Biochemist: A helical tyrosine stands out at this site, next to a phenylalanine and a lysine. The target is a putative PIN family toxin from Mucilaginibacter, and the binder is a nanobody, both numbered sequentially.

Target: MTIVLDCNIWLSLAISRQTNFLYQLQKSGINVATCQDLFEELSNVLSRSKFKKYFSDVDIKNLLDIYNLITNTYHISKIERVVSDKKDNYLFALSKMAKADYFITGDKLLLQVNKYELTLMVTLSDFKKIVAANF

Starting nanobody: DVQLVESGGGLVQPGGSLRLSCAASGDIFFILEMGWYRQAPGKQRELVATITYSGSINYADSVKGRFTISRDNAKNTVYLQMNSLRPEDTAVYYCNAEQLEYSDEIEEYWGQGTLVTVSS

In silico complex, binder last:
């Protein structure tokens, strides 16, 4: 099983203290695909002063350590326009390159896409049910 | 958009108690923090109490030991138990929330307020 986690899903799991779910993905043999654009977005958000209230330096290091441990990096050469917000289109390109089964997001606009190539757009809640049913 | 709806305000005698509630609804993804602010006539809005998703709490000094903030993350609801109320607690109480948006921005939302009057 190959998945893509939206940047805000990484953040929400860290803030809600659910990083054990990320370790479960690795232990289950789930391929968590990533790319340079996603790493840059995540790193940029974690550096913002508005987020410092919710992330200590230890929290940031811990999240990035988990990210580096469990993800596999893909190199993306072409980003097609799937949605109007260009920041999200690299995630569709990543999903296609990695042949992801699921793209996990909370964004209603991305969920309305429903399916892109081989990839199903799902909420974190629905994805947790899928993991529980299959692992 | 996120909507915050306060309830539980009213008239109470000094030494009395009230419980405020505020429920969030609408385009909820992840509410990082909820809280209560108050504004008395002719005064600036002031912090009363805040609570994060993980349960970290901050109180204004003027309410410590009398007010208790709590949160139900599953219902996206914050509560303020106000005990030993004093006339100086008379104000409009506003619910506040900070949410992680789908865009990875943090946005702030305010309720319309609920009036608390402490008078004999």
């Amino acid at each position: 099983m190959t998945i893509v986690l939206d940047c805000n899903i990484w953040l929400s799991l860290a803030i809600s203290r659910q990083t054990n779910f990320l370790y479960q993905l690795q232990k289950s043999g789930i391929n968590v695909a990533t790319c340079q654009d996603l790493f840059e977005e995540l790193s940029n958000v974690l550096s913002r002063s508005k987020f410092k209230k919710y992330f200590s330096d230890v929290d940031i290091k811990n999240l990035l350590d988990i990210y580096n441990l469990i993800t596999n990096t893909y190199h993306i050469s072409k980003i097609e326009r799937v949605v109007s917000d260009k920041k999200d289109n690299y995630l569709f390109a990543l999903s296609k390159m990695a042949k992801a089964d699921y793209f996990i997001t909370g964004d209603k606009l991305l969920l309305q896409v429903n399916k892109y190539e081989l990839t199903l757009m799902v909420t974190l809640s629905d994805f947790k049910k899928i993991v529980a049913a299959n692992f | 958009d996120v909507q915050l709806v306060e309830s539980g305000g009213g008239l109470v005698q000094p030494g009395g108690s009230l419980r405020l509630s505020c429920a969030a609804s609408g385009d909820i993804f992840f509410i990082l923090e909820m809280g209560w602010y108050r504004q008395a006539p002719g005064k600036q809005r002031e912090l009363v109490a805040t609570i994060t998703y993980s349960g970290s709490i901050n109180y204004a000094d003027s309410v410590k030991g009398r007010f208790t903030i709590s949160r139900d993350n599953a219902k996206n609801t914050v509560y303020l138990q106000m005990n030993s109320l004093r006339p100086e607690d008379t104000a409009v109480y506003y619910c506040n929330a900070e949410q992680l948006e789908y865009s990875d921005e943090i946005e702030e939302y305010w309720g319309q307020g609920t009036l608390v009057t402490v008078s004999s």

Structural biologist: That is the target's Tyr54. Every structure and outcome here is computed, with a modelled interface deciding each verdict in place of an experiment.

Biochemist: The first mutant changes the binder's phenylalanine 30 to isoleucine, glutamate 105 to aspartate and isoleucine 106 to aspartate. What do the originals touch?

Structural biologist: Phe30, in CDR1, lies against the target's Ser12, Ile15 and Ser16. In CDR3, Glu105 pairs with target Arg48, while Ile106 meets Lys50, Phe51 and Tyr54. Predicted affinity is lower. The pose shifts, Ile30 misses Ser16, Asp105 has no steady partner, and Asp106 trades nonpolar packing for a salt bridge to Lys50. Any of these could contribute.

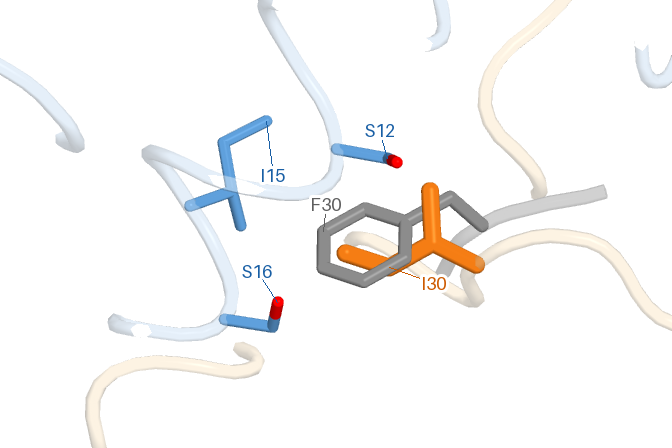
Phenylalanine 30 to isoleucine beside Ser12, Ile15 and Ser16, with the old side chain gray, the new one orange and target residues blue. The close-ups each come from a single predicted structure, whose polar contacts are dashed; the discussion ignores those that don't recur across predictions.

Biochemist: What about leucine 100 to serine, in CDR3?

Structural biologist: Leu100 rests on the target's Leu11 and Phe51. The substitution is expected to reduce affinity greatly, and no reliable pose emerges. A small hydroxyl side chain probably cannot cover that hydrophobic patch.

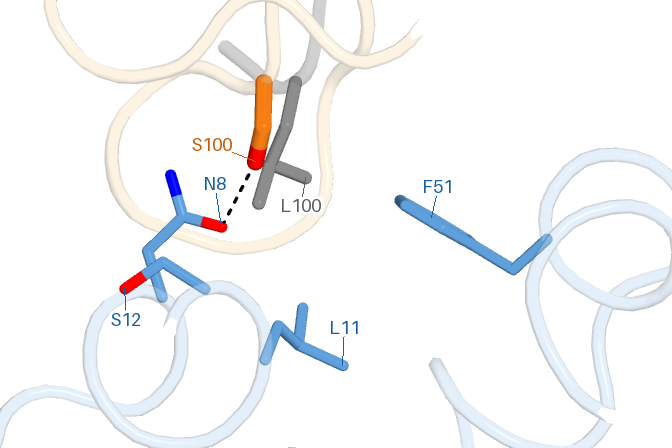
Leucine 100 to serine, with target Asn8, Leu11, Ser12 and Phe51.

Biochemist: And the binder's serine 54 to alanine?

Structural biologist: This CDR2 residue only grazes target Arg17. Predicted affinity is essentially unchanged. Alanine brushes Ile15 and Arg17, so the hydroxyl seems dispensable, and the starting design remains the current lead.

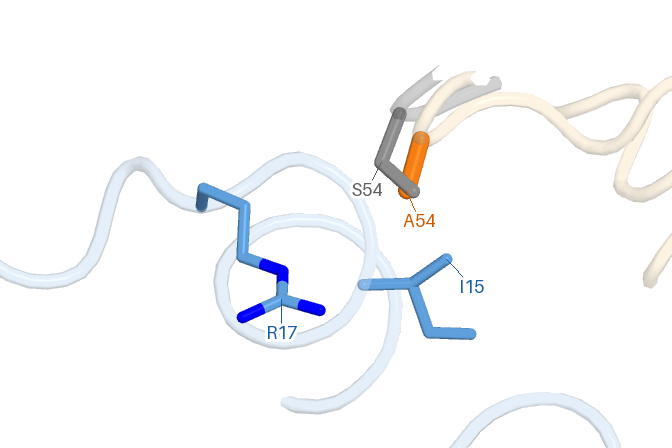
Serine 54 to alanine near target Ile15 and Arg17.

Biochemist: Suppose phenylalanine 30 goes to valine?

Structural biologist: That removes the ring from the target's Ser12, Ile15 and Ser16. The mutant is expected to be a weaker binder. Valine keeps the first two but loses Ser16, perhaps because it is too short to span this helix face.

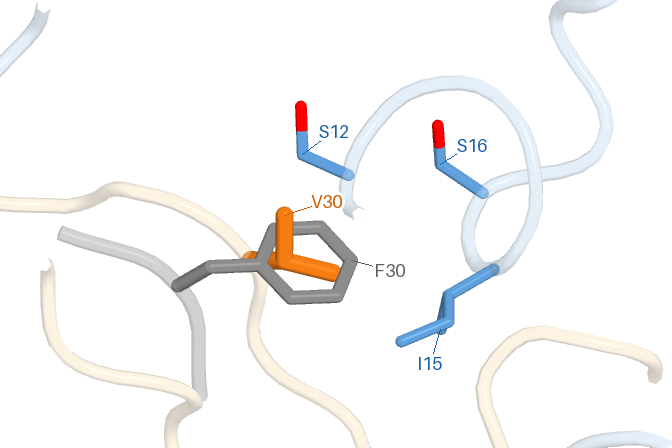
Phenylalanine 30 to valine, with target Ser12, Ile15 and Ser16.

Biochemist: How about leucine 32 to histidine, glutamate 33 to aspartate and glutamate 105 to leucine?

Structural biologist: In CDR1, Leu32 touches the target's Ile15 and Tyr54, and Glu33 touches Tyr54 and pairs with Lys53. Glu105 bridges to Arg48. The combination is predicted to destabilize the complex severely, leaving no trustworthy pose. Polarity beside Ile15 or disrupted salt bridges might be responsible, but the effects cannot be separated.

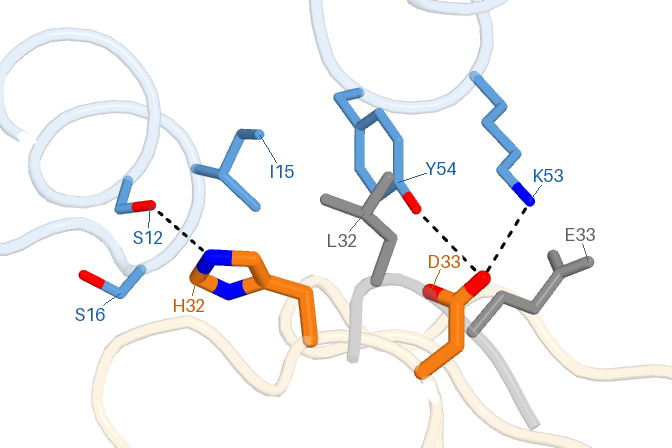
Leucine 32 to histidine and glutamate 33 to aspartate, with target Ser12, Ile15, Ser16, Lys53 and Tyr54.

Biochemist: And leucine 32 to proline?

Structural biologist: Leucine there contacts the target's Ile15 and Tyr54. Proline is expected to enhance affinity, and this becomes the current lead. It keeps Tyr54 but leaves Ile15, while binder Leu100 picks up Ser12. Those contacts hardly explain the gain; proline may hold CDR1 in a suitable shape.

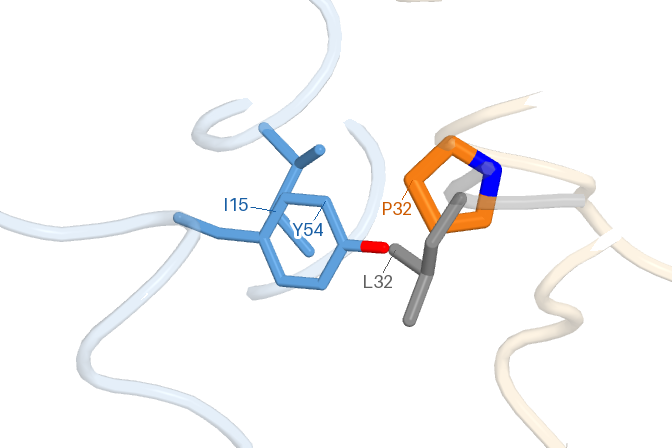
Leucine 32 to proline beside target Ile15 and Tyr54.

Biochemist: On that background, what of phenylalanine 30 to isoleucine, serine 54 to alanine and isoleucine 106 to glutamate?

Structural biologist: Phe30 covers its usual helix face, Ser54 leans on target Arg17, and Ile106 sits against target Phe51 and Tyr54. The mutant is inferior by the score. Ile30 misses Ser16, Ala54 only skims Arg17, and Glu106 hydrogen-bonds to Tyr54 but leaves Phe51. A carboxylate may suit that aromatic surface poorly, though it is not tested alone.

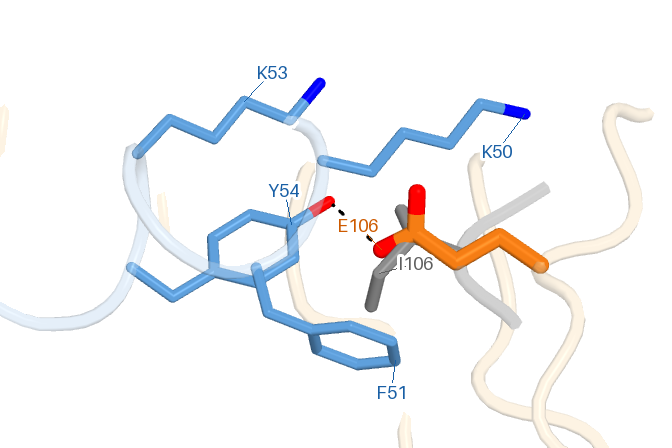
Isoleucine 106 to glutamate, with target Lys50, Phe51, Lys53 and Tyr54.

Biochemist: Then phenylalanine 30 to serine?

Structural biologist: The ring again starts on the target's Ser12, Ile15 and Ser16. Predicted affinity is far lower. Serine hydrogen-bonds to Ser12 but abandons the others, and binder Asp104 loses its hydrogen bonds to Asn8 and Arg48. The new polar contact apparently cannot replace nonpolar coverage.

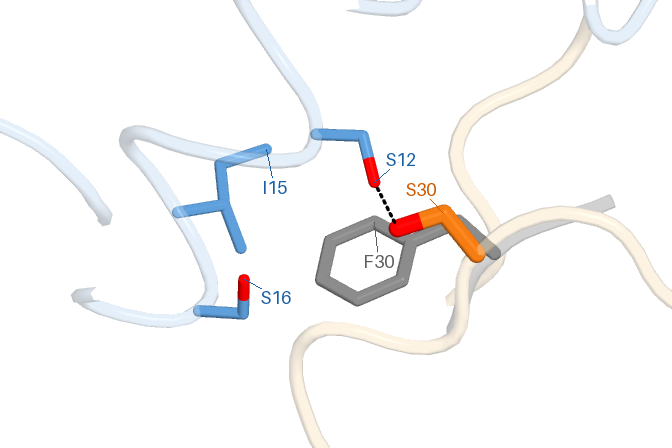
Phenylalanine 30 to serine near target Ser12, Ile15 and Ser16.

Biochemist: And phenylalanine 30 to tyrosine?

Structural biologist: This adds a hydroxyl to the ring lying on that same stretch of helix. The mutant is expected to be a much weaker binder. Tyrosine retains the target's Ile15 and Ser16 but loses Ser12. The hydroxyl may fit badly, although the contacts hardly account for such a large drop.

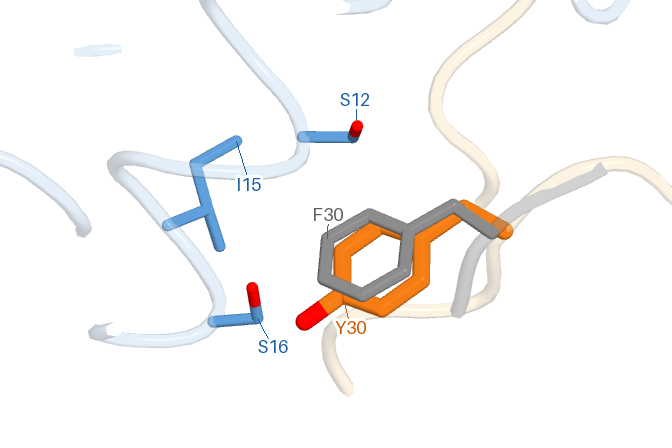
Phenylalanine 30 to tyrosine against target Ser12, Ile15 and Ser16.

Biochemist: What happens with phenylalanine 30 to isoleucine, glutamate 33 to leucine and tyrosine 102 to proline?

Structural biologist: Phe30 is as before, Glu33 engages target Lys53 and Tyr54, and Tyr102, in CDR3, lies on the target's Gly106 and Asp107 loop. The trio is predicted to stabilize the complex and becomes the current lead. Ile30 now reaches Ser12, Ile15 and Ser16. Leu33 keeps Tyr54 without the salt bridge, and Pro102 keeps the loop contacts, adding a backbone hydrogen bond to Asn8. Nonpolar packing and a stiffer CDR3 may help, but no substitution earns individual credit, especially as Ile30 also appears in inferior mutants.

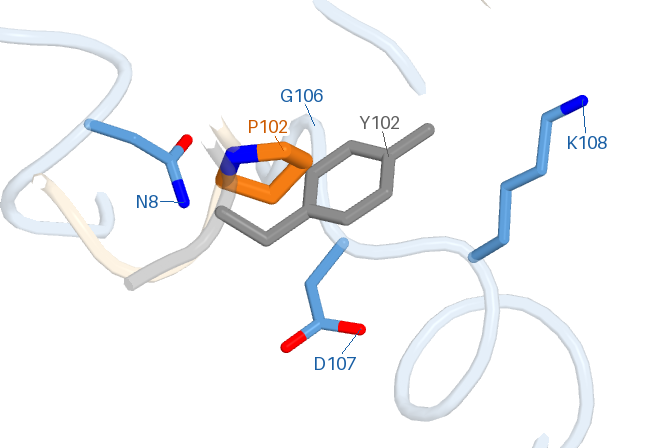
Tyrosine 102 to proline, with target Asn8, Gly106, Asp107 and Lys108.

Biochemist: What does serine 54 to proline do?

Structural biologist: The binder's serine rests on target Arg17. The mutant is about level by the score, so the current lead stays. Proline keeps that contact, although binder Leu33 slips off Tyr54. This peripheral position seems tolerant of small residues.

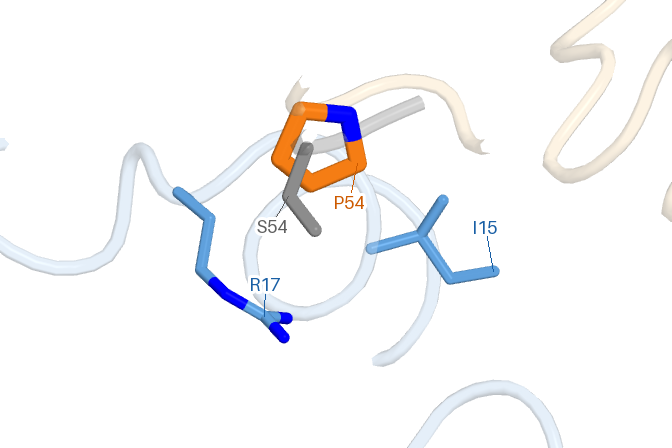
Serine 54 to proline beside target Ile15 and Arg17.

Biochemist: And the binder's tyrosine 53 to leucine, serine 54 to lysine and glutamate 105 to aspartate?

Structural biologist: Tyr53, in CDR2, covers the target's Ile15 and Ser16, Ser54 meets Arg17, and Glu105 pairs with Arg48. Together the substitutions are expected to reduce affinity. Leu53 and Ile30 both lose Ile15, Lys54 brings positive charge near Arg17, and Asp105 switches to Lys50. Repulsion and thinner packing are both plausible causes.

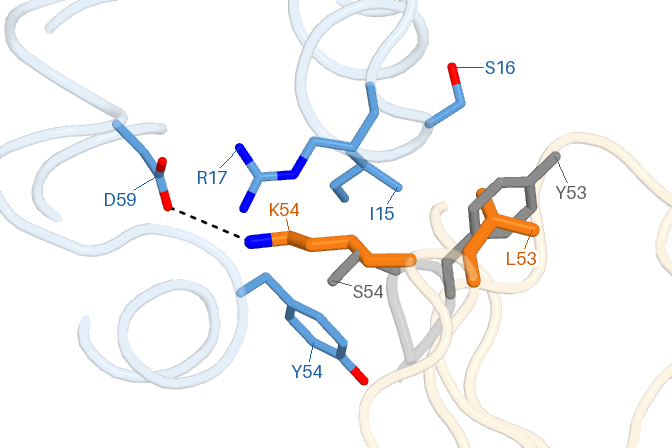
Serine 54 to lysine and tyrosine 53 to leucine, with target Ile15, Ser16, Arg17, Tyr54 and Asp59.

Biochemist: What about leucine 100 to serine in the current lead?

Structural biologist: Here the leucine touches the target's Leu11, Ile15 and Phe51. Predicted affinity is much lower, again without a dependable pose. The same result on two backgrounds suggests that Leu100 is a hydrophobic anchor.

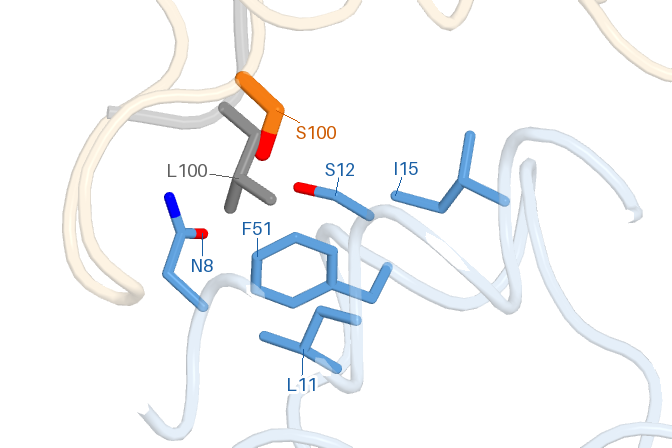
Leucine 100 to serine among target Asn8, Leu11, Ser12, Ile15 and Phe51.

Biochemist: And aspartate 104 to leucine, in CDR3?

Structural biologist: Asp104 nestles against the target's Cys7, Asn8, Leu11 and Val45, close to Glu41, with backbone-mediated hydrogen bonds to Asn8 and Arg48. The mutant is expected to be a stronger binder and becomes the current lead. Leucine gives up those bonds but fills the same pocket and also touches Glu41. Removing a negative charge from largely nonpolar surroundings beside another carboxylate probably outweighs the loss.

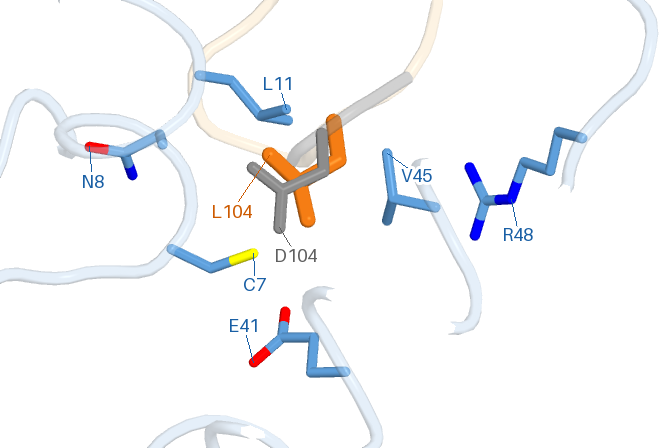
Aspartate 104 to leucine, with target Cys7, Asn8, Leu11, Glu41, Val45 and Arg48.

Biochemist: How does tyrosine 53 to leucine fare alone?

Structural biologist: The binder's ring lies over target Ile15 and Ser16. The substitution is predicted to destabilize the complex. Leucine keeps both contacts, yet binder Pro32 loses Ile15, Leu33 loses Tyr54 and Leu104 loses Glu41. The broader ring may help seat the other loops.

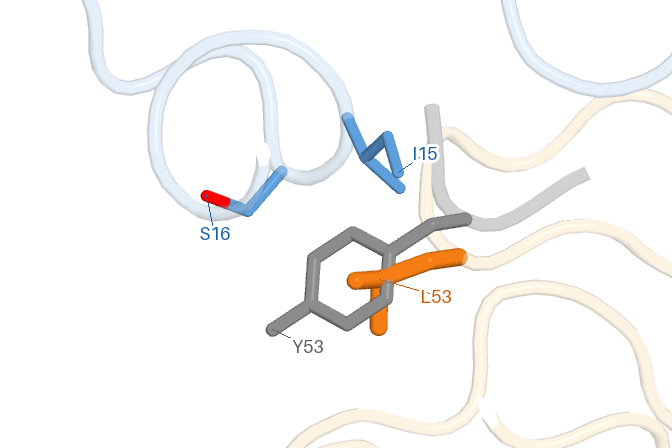
Tyrosine 53 to leucine over target Ile15 and Ser16.

Biochemist: What of proline 32 to leucine, proline 102 to arginine and isoleucine 106 to leucine?

Structural biologist: Pro32 now touches the target's Ile15 and Tyr54, Pro102 meets Asn8, Gly106 and Asp107, and Ile106 contacts Phe51 and Tyr54. The mutant is far inferior by the score. Leu32 keeps its partners, Arg102 forms a salt bridge with Asp107 but loses Asn8 and Gly106, and Leu106 exchanges Tyr54 for Lys50. Removing both prolines may loosen the loops, though the blame cannot be apportioned.

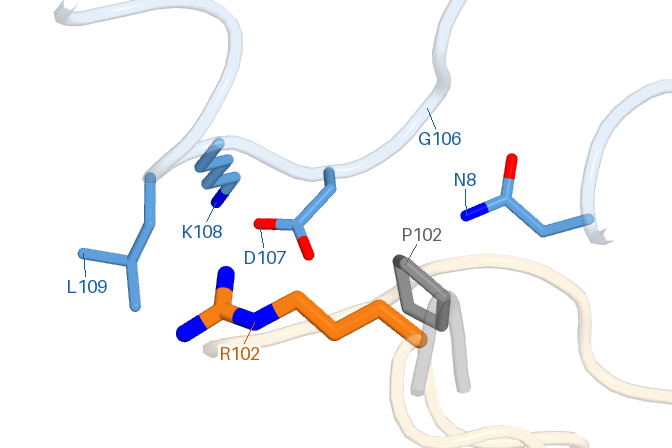
Proline 102 to arginine, with target Asn8, Gly106, Asp107, Lys108 and Leu109.

Biochemist: Which design is best overall?

Structural biologist: The one carrying Ile30, Pro32, Leu33, Pro102 and Leu104. Its predicted affinity is far higher than the starting design's, and its interface is modelled with confidence.

Final nanobody: DVQLVESGGGLVQPGGSLRLSCAASGDIFIIPLMGWYRQAPGKQRELVATITYSGSINYADSVKGRFTISRDNAKNTVYLQMNSLRPEDTAVYYCNAEQLEPSLEIEEYWGQGTLVTVSS

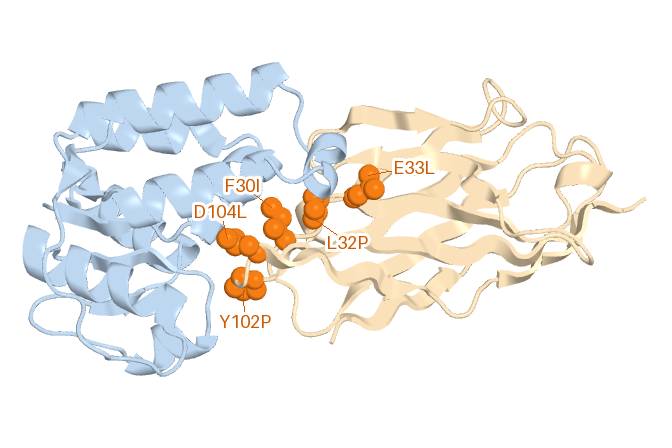
The final complex, with the target pale blue, the binder pale orange and side chains that differ from the start as orange spheres.

Biochemist: So what does this target want from a binder?

Structural biologist: The predictions favor a nonpolar core: binder Leu100 on the target's Leu11, Ile15 and Phe51, Leu104 in the pocket by Cys7 and Val45, and Ile106 against Phe51 and Tyr54. Binder position 30 suits phenylalanine, or isoleucine in the right company, and position 53 prefers tyrosine to leucine. Proline is favored at 32, while Leu33 and Pro102 are supported only as part of a combination.

Around that core, the final model keeps binder Phe29 on target Asn8, Ile9, Ser12 and Gly106, Asp27 paired with Lys108, and Glu98 bonded to Lys53 and Tyr54. Binder position 54 accepts serine, alanine or proline.

The predictions disfavor serine at binder position 100, valine, serine or tyrosine at 30, and aspartate at 104 beside target Glu41. More tentatively, they argue against acids at binder position 106 and positive charge facing target Arg17.